A binder for this site on the HigB family toxin, from a type II toxin-antitoxin system of Pseudomonadota, has two kinds of chemistry to satisfy. Aromatic and aliphatic side chains from strands and a helix offer a surface to bury, but among them lie aspartates that need polar partners. Every structure and binding outcome here comes from computation rather than experiment.

The target sequence is MRVISNRSLPDFAAIHPAAAKPLQAWRKIIEANAFSNYADLKAVFNATDRVGAYYIFDIGDNKYRIIASIHLNTQKLFVRHVFTHKEYDAWDA

The starting nanobody is QLQLVESGGGLVQAGGSMRLSCAASRNIDGFVMGWHRQAPGKQRELVAKIRGSYIEYADSVKGRFTISRDNTKNTVYLQMNSLKVEDTAVYYCAAFSLETGERYWGQGTQVTVSS

Modelled complex:
Amino acid sequence: MRVISNRSLPDFAAIHPAAAKPLQAWRKIIEANAFSNYADLKAVFNATDRVGAYYIFDIGDNKYRIIASIHLNTQKLFVRHVFTHKEYDAWDA
Amino acid sequence: QLQLVESGGGLVQAGGSMRLSCAASRNIDGFVMGWHRQAPGKQRELVAKIRGSYIEYADSVKGRFTISRDNTKNTVYLQMNSLKVEDTAVYYCAAFSLETGERYWGQGTQVTVSS
Repeated sequence: MRVISNRSLPDFAAIHPAAAKPLQAWRKIIEANAFSNYADLKAVFNATDRVGAYYIFDIGDNKYRIIASIHLNTQKLFVRHVFTHKEYDAWDA
Repeated sequence: QLQLVESGGGLVQAGGSMRLSCAASRNIDGFVMGWHRQAPGKQRELVAKIRGSYIEYADSVKGRFTISRDNTKNTVYLQMNSLKVEDTAVYYCAAFSLETGERYWGQGTQVTVSS
């Protein structure tokens, strides 16, 4: 599955250096797989939530959240937001 | 545009049960749904939130209240058990769009718990 919006990941890691390794690990796993459905994705990322076309990934021991839209038919993942846990809680208050 | 309409509120005795419903004007599949309440002279507070499989409750209602959603009916529920006088408030349905970051509110329904 192709990850789109690479600048948002390195830009977030520049602000939050501890996120660099978890974000890279997450991206490598996404790009190494083809996911046919939500169940396939959740088998790899068991803490992931789905809300319509949006997926909420918990990474780095629940320290960071990635909000993505996923197009299963084209195997593309669009990174929409990258948050710390605190930033996400303020956004979804 | 999303419209939310609460129903099921009213007068109930302490220790009783009540179920609130929130009907949405369209598909709620892409929304984080929730219930908030505002008691007289107090600020509006989160009661329960449902986001996919994730559910959050205020500490004051844990074990007594249950949020659920039926996306086929575009409806969200709040089952309230073991009601206390301090649960007396106007209860508001809320929807949060992960697409736009917009939040929508219903008009509210009054819940009054008498001893």

Numbering runs sequentially along each chain, without an antibody scheme. At the outset, the binder's CDR2 pairs K49 with target D92 and R51 with target D49, while F96 and L98 in CDR3 lie against target W91.

The first candidate, with G to Y at position 30, M to L at 33 and G to R at 52, looks like a far worse binder than the start in the prediction. Both glycines only graze the target, near its V51, and binder M33 makes no steady contact. No reliable complex emerges, and the blame cannot be assigned to one substitution.

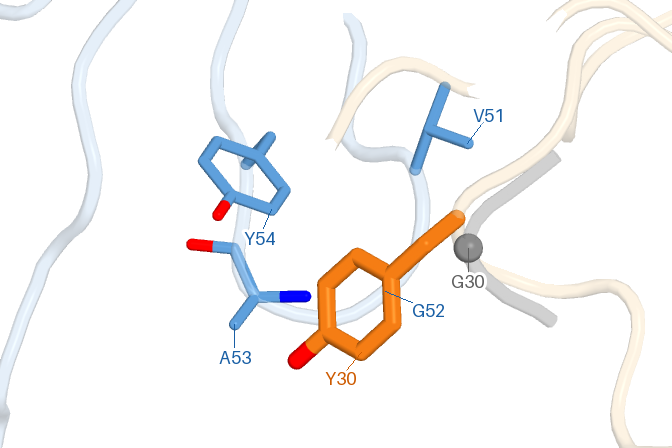
G to Y at position 30, laid onto the earlier pose, with the old residue gray, the new one orange and target V51, G52, A53 and Y54 blue. Each close-up shows one of several predicted models, with close polar atoms joined by dashes; the text follows the consensus of the predictions, so the two can differ.

For G to R at position 52 alone, predicted binding is greatly weakened. This CDR2 glycine sits beside target strand residues D49 to V51, and with arginine there the binder finds no convincing placement. There may simply be no room for a side chain.

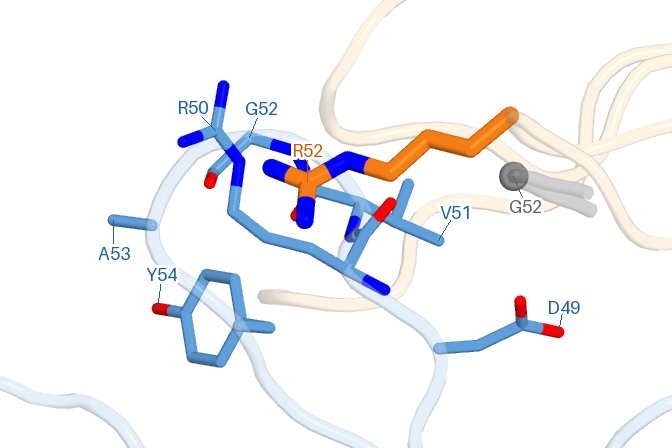
G to R at position 52, laid onto the earlier pose, beside target D49 to Y54.

When Y to R at position 54 is evaluated, the computed call is favorable. The CDR2 tyrosine only brushes target D49, whereas arginine lies against it, forms salt bridges with target D49 and D58, and hydrogen bonds to the backbone of target A47. A long cation plausibly suits this acidic patch, and the candidate becomes the incumbent.

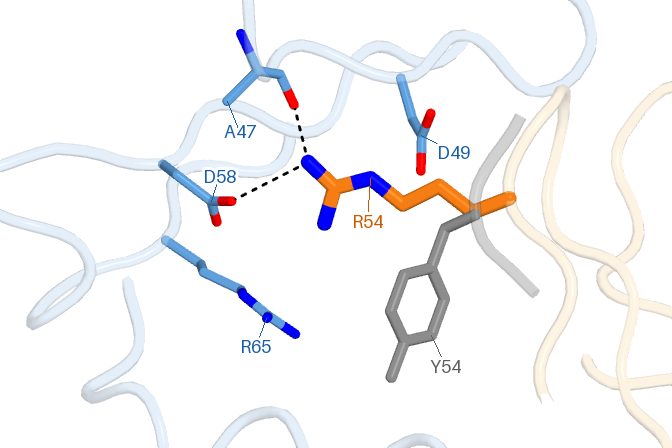
Y to R at position 54, with target A47, D49, D58 and R65.

The candidate with G to Y at position 30, S to D at 53 and R to Y at 54 is predicted to lower affinity sharply. It has no dependable pose. It gives up the arginine's salt bridges and puts a carboxylate near target D49, either of which could hurt, as could the bulk at 30.

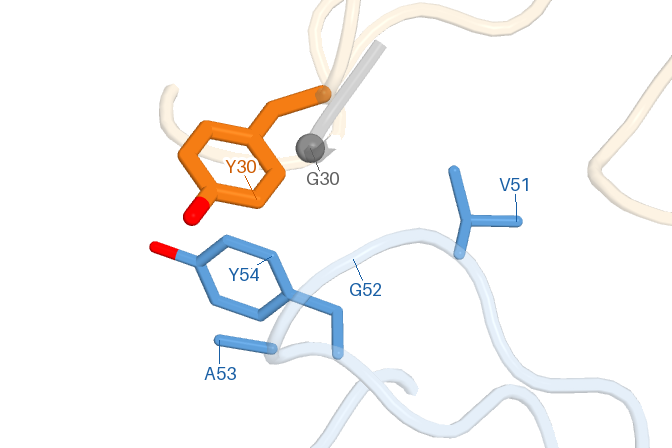
G to Y at position 30, with target V51 to Y54.

In the modelled complex, G to I at position 52 is a strongly affinity-reducing change. Glycine's light touch on target R50 and V51 gives way to an uncertain placement. Since a hydrophobic residue fails as a charged one does, the likely requirement is glycine's small size or backbone freedom.

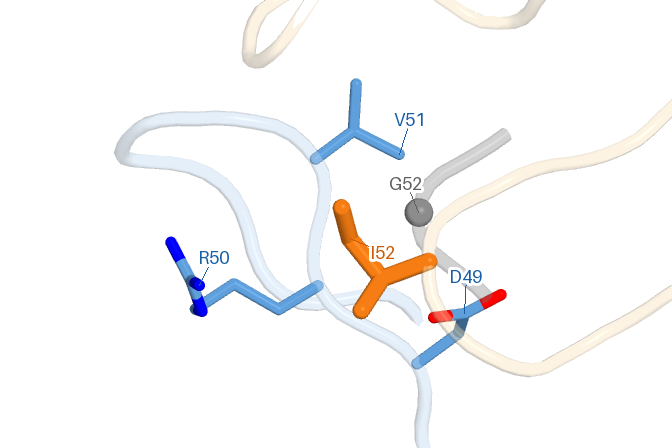
G to I at position 52, with target D49, R50 and V51.

Swap in D to I at position 29, K to R at 49 and R to W at 103, and the nanobody is expected to end up a much weaker binder. The original residues hydrogen bond to the backbone of target G52, D92 and A93 respectively, and the lysine also pairs with D92's charge. Without a trustworthy pose, we cannot tell which change matters.

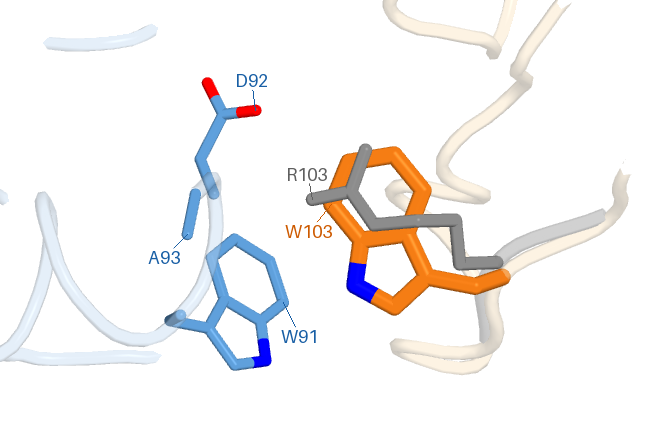
R to W at position 103, laid onto the earlier pose, with target W91, D92 and A93.

With D to L at position 29 and R to S at both 51 and 54, the model suggests a far worse binder than the incumbent and cannot place it securely. Both arginines pair with target D49, and binder R51 also rests on target I56 and Y88. Serine has neither their charge nor their reach, a probable cause of the loss.

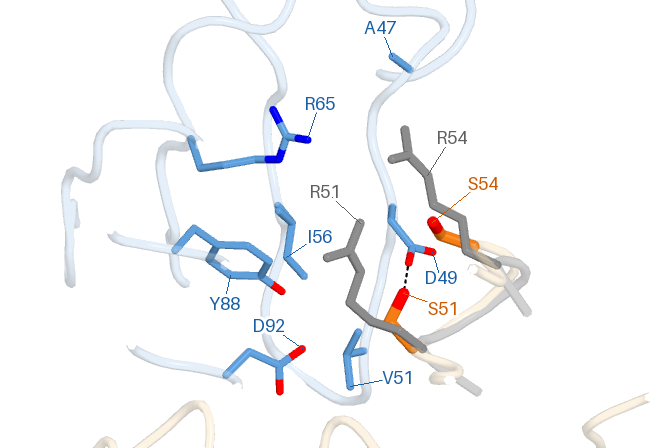
R to S at positions 51 and 54, with target residues including D49, I56 and Y88.

For F to L at position 31, R to Y at 54 and L to I at 98, computed binding is severely weakened, with no settled pose. Binder F31 only skims target V51, but L98 nestles among target V51, Y54, I56 and W91. Isoleucine's branching might fit poorly there, though losing R54 confounds the reading.

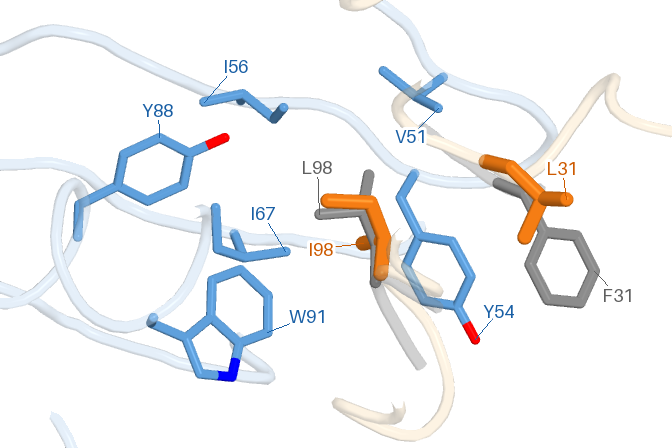
L to I at position 98 and F to L at 31, with target residues including V51, Y54, I56 and W91.

Evaluated together, V to I at position 32, S to G at 53 and R to K at 54 receive an unfavorable prediction. Positions 32 and 53 make only marginal contact before and after. Lysine keeps the hydrogen bond to target A47 and still lies against target D49, but the salt bridges disappear, which may contribute.

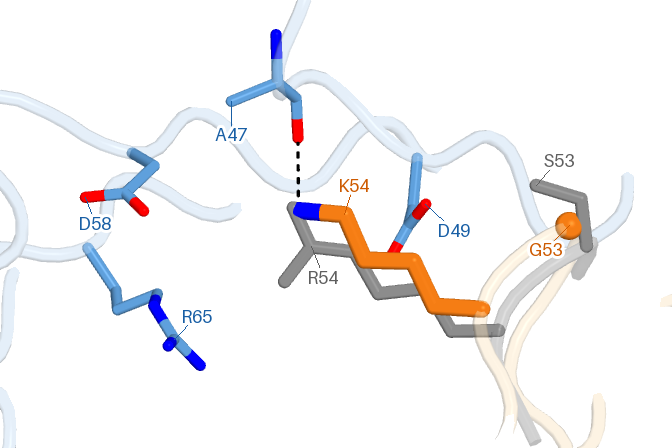
R to K at position 54 and S to G at 53, with target A47, D49, D58 and R65.

The combination of G to Q at position 52, S to H at 53 and R to L at 103 is modelled as heavily affinity-lowering, and its binding mode is unresolved. Leucine cannot offer arginine's side-chain hydrogen bonding near target A93, but the earlier single substitutions suggest that replacing the glycine could be enough.

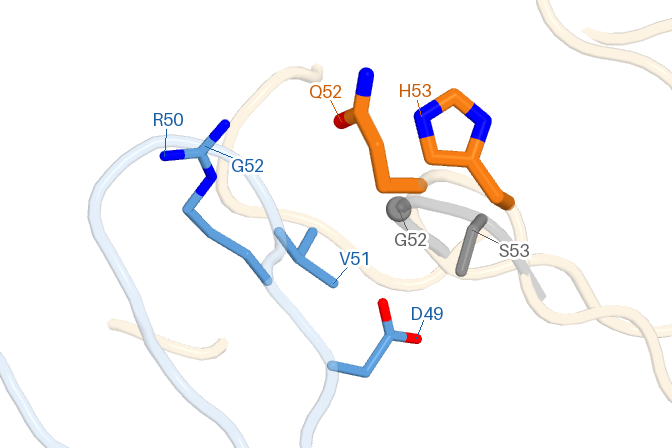
G to Q at position 52 and S to H at 53, with target D49 to G52.

On its own, R to K at position 54 is a roughly affinity-neutral change in the predicted complex. Lysine here hardly reaches target D49, and binder R51 no longer rests on target Y88, so the contacts do not explain the tolerance. Lysine alone seems not to account for its poor showing alongside I32 and G53. The incumbent keeps arginine.

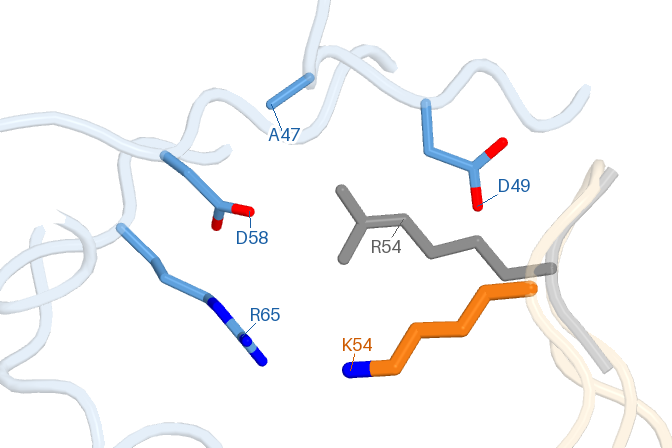
R to K at position 54, with target A47, D49, D58 and R65.

Swap D to E at position 29 and the candidate is expected to bind much like the incumbent, which stays. Both residues hydrogen bond to target G52 from backbone to backbone, so the extra methylene probably matters little.

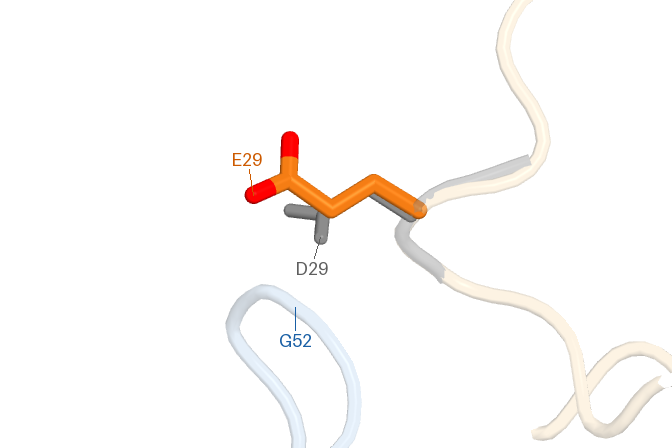
D to E at position 29, with target G52.

The candidate carrying V to Y at position 32, R to K at 54 and R to P at 103 looks far worse in predicted binding and yields no credible complex. Lysine is tolerated alone, so suspicion falls on tyrosine crowding the space near target V51 and D92, or on proline constraining CDR3 and forfeiting the bond to target A93.

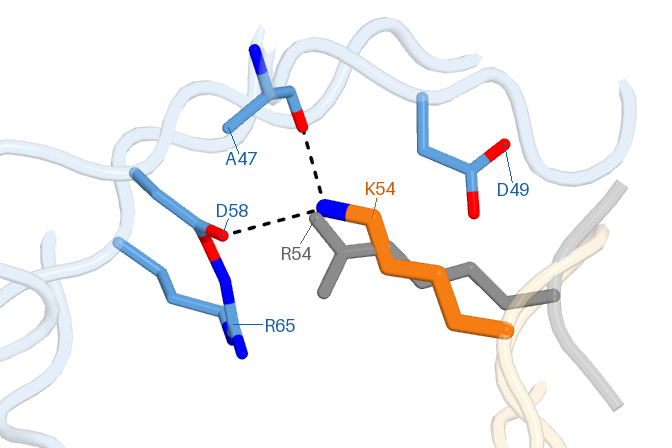
R to K at position 54, near target A47, D49, D58 and R65.

For G to D at position 30, predicted binding is improved. Glycine just grazes target V51 and G52, while aspartate hydrogen bonds to the backbone of target A53 and leans on target Y54. A short acceptor seems well matched to this loop, and D30 joins R54 in the incumbent.

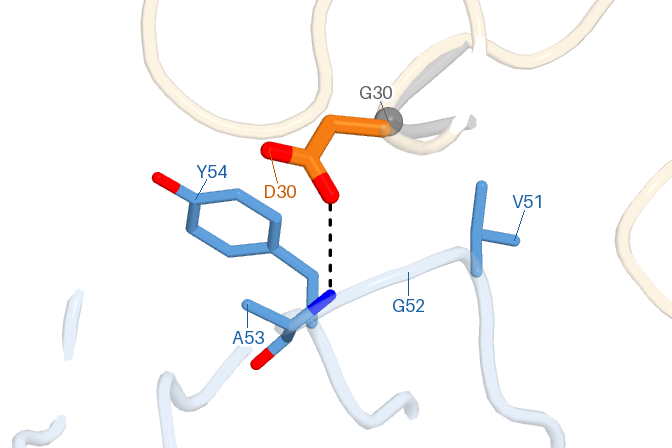
G to D at position 30, with target V51, G52, A53 and Y54.

On evaluating F to L at position 96, the computed call is unfavorable. Both side chains sit against target W91 and D92, so the partners alone give no explanation. The smaller leucine may fill the space less completely.

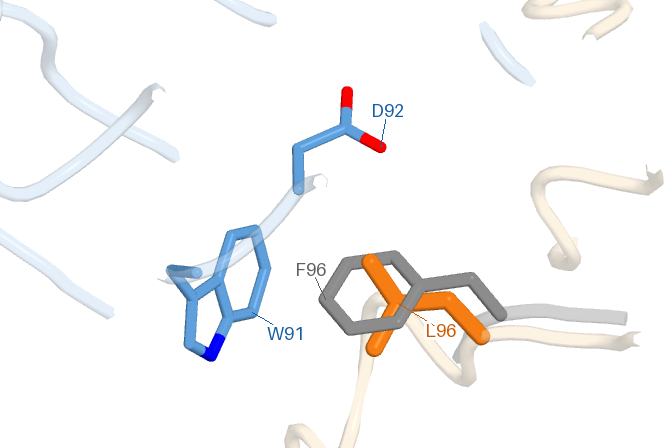
F to L at position 96, with target W91 and D92.

The candidate with V to I at position 32, F to L at 96 and G to M at 101 is predicted to enhance affinity greatly. Where glycine merely brushes target W91, methionine settles among target I67, H81, F83 and W91, and its backbone hydrogen bonds to that tryptophan. Binder I32 now meets W91 too and L96 keeps its partners, though binder R51 loses its hydrogen bond to target Y88. Burying more of this largely nonpolar patch is a plausible reason, but methionine's share is not isolated. All three substitutions pass into the incumbent.

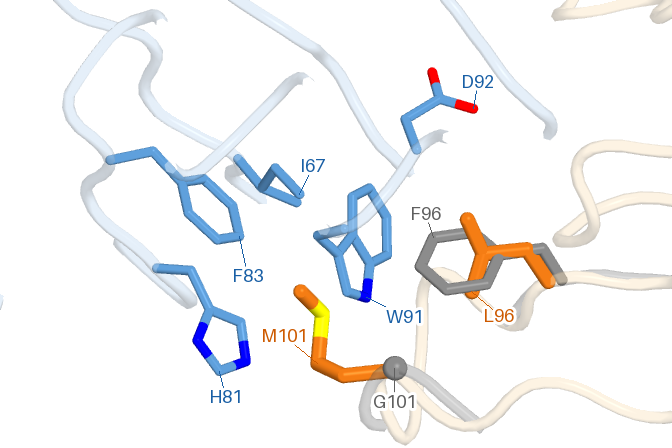
G to M at position 101 and F to L at 96, with target I67, H81, F83, W91 and D92.

In this new complex, L to F at position 96 is computed to be affinity-reducing, so leucine stays. Phenylalanine holds on to target W91 but loses target D92, against which binder K49 now packs. The preference at 96 has reversed, perhaps because I32 and M101 leave less room around the tryptophan.

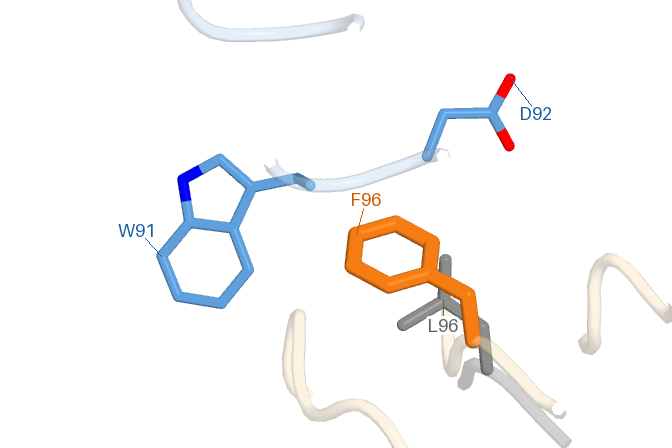
L to F at position 96, with target W91 and D92.

The best design overall, predicted to bind far better than the start, carries D30, I32, R54, L96 and M101: QLQLVESGGGLVQAGGSMRLSCAASRNIDDFIMGWHRQAPGKQRELVAKIRGSRIEYADSVKGRFTISRDNTKNTVYLQMNSLKVEDTAVYYCAALSLETMERYWGQGTQVTVSS

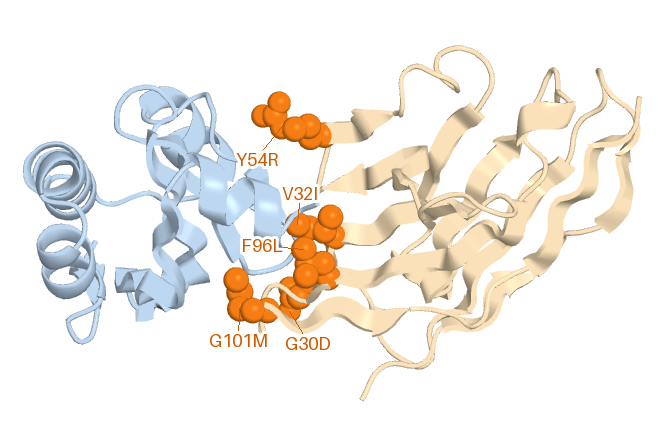
The final complex, with the target pale blue, the binder pale orange and side chains that differ from the start as orange spheres.

The predictions favor a binder that meets the target's aspartates with long cations: K49 at target D92, R54 at target D49 (lysine is tolerated at 54), and R51 bridging both. Beside these they favor aliphatic packing, with binder I32, L96 and M101 around target W91, M101 reaching target I67, H81 and F83, and L98 covering target V51, Y54, I56 and I67. Hydrogen bonds to the target's backbone complete the interface, from the main chain at 29, a short acceptor at 30 and arginine at 103.

They disfavor replacing the binder's glycine at 52. Stripping the CDR2 arginines, replacing R103 or placing tyrosine at 30 or 32 also looks risky, although that evidence comes only from combined substitutions. Position 96 is best chosen together with its neighbors, since the models prefer phenylalanine alongside V32 and G101, and leucine alongside I32 and M101.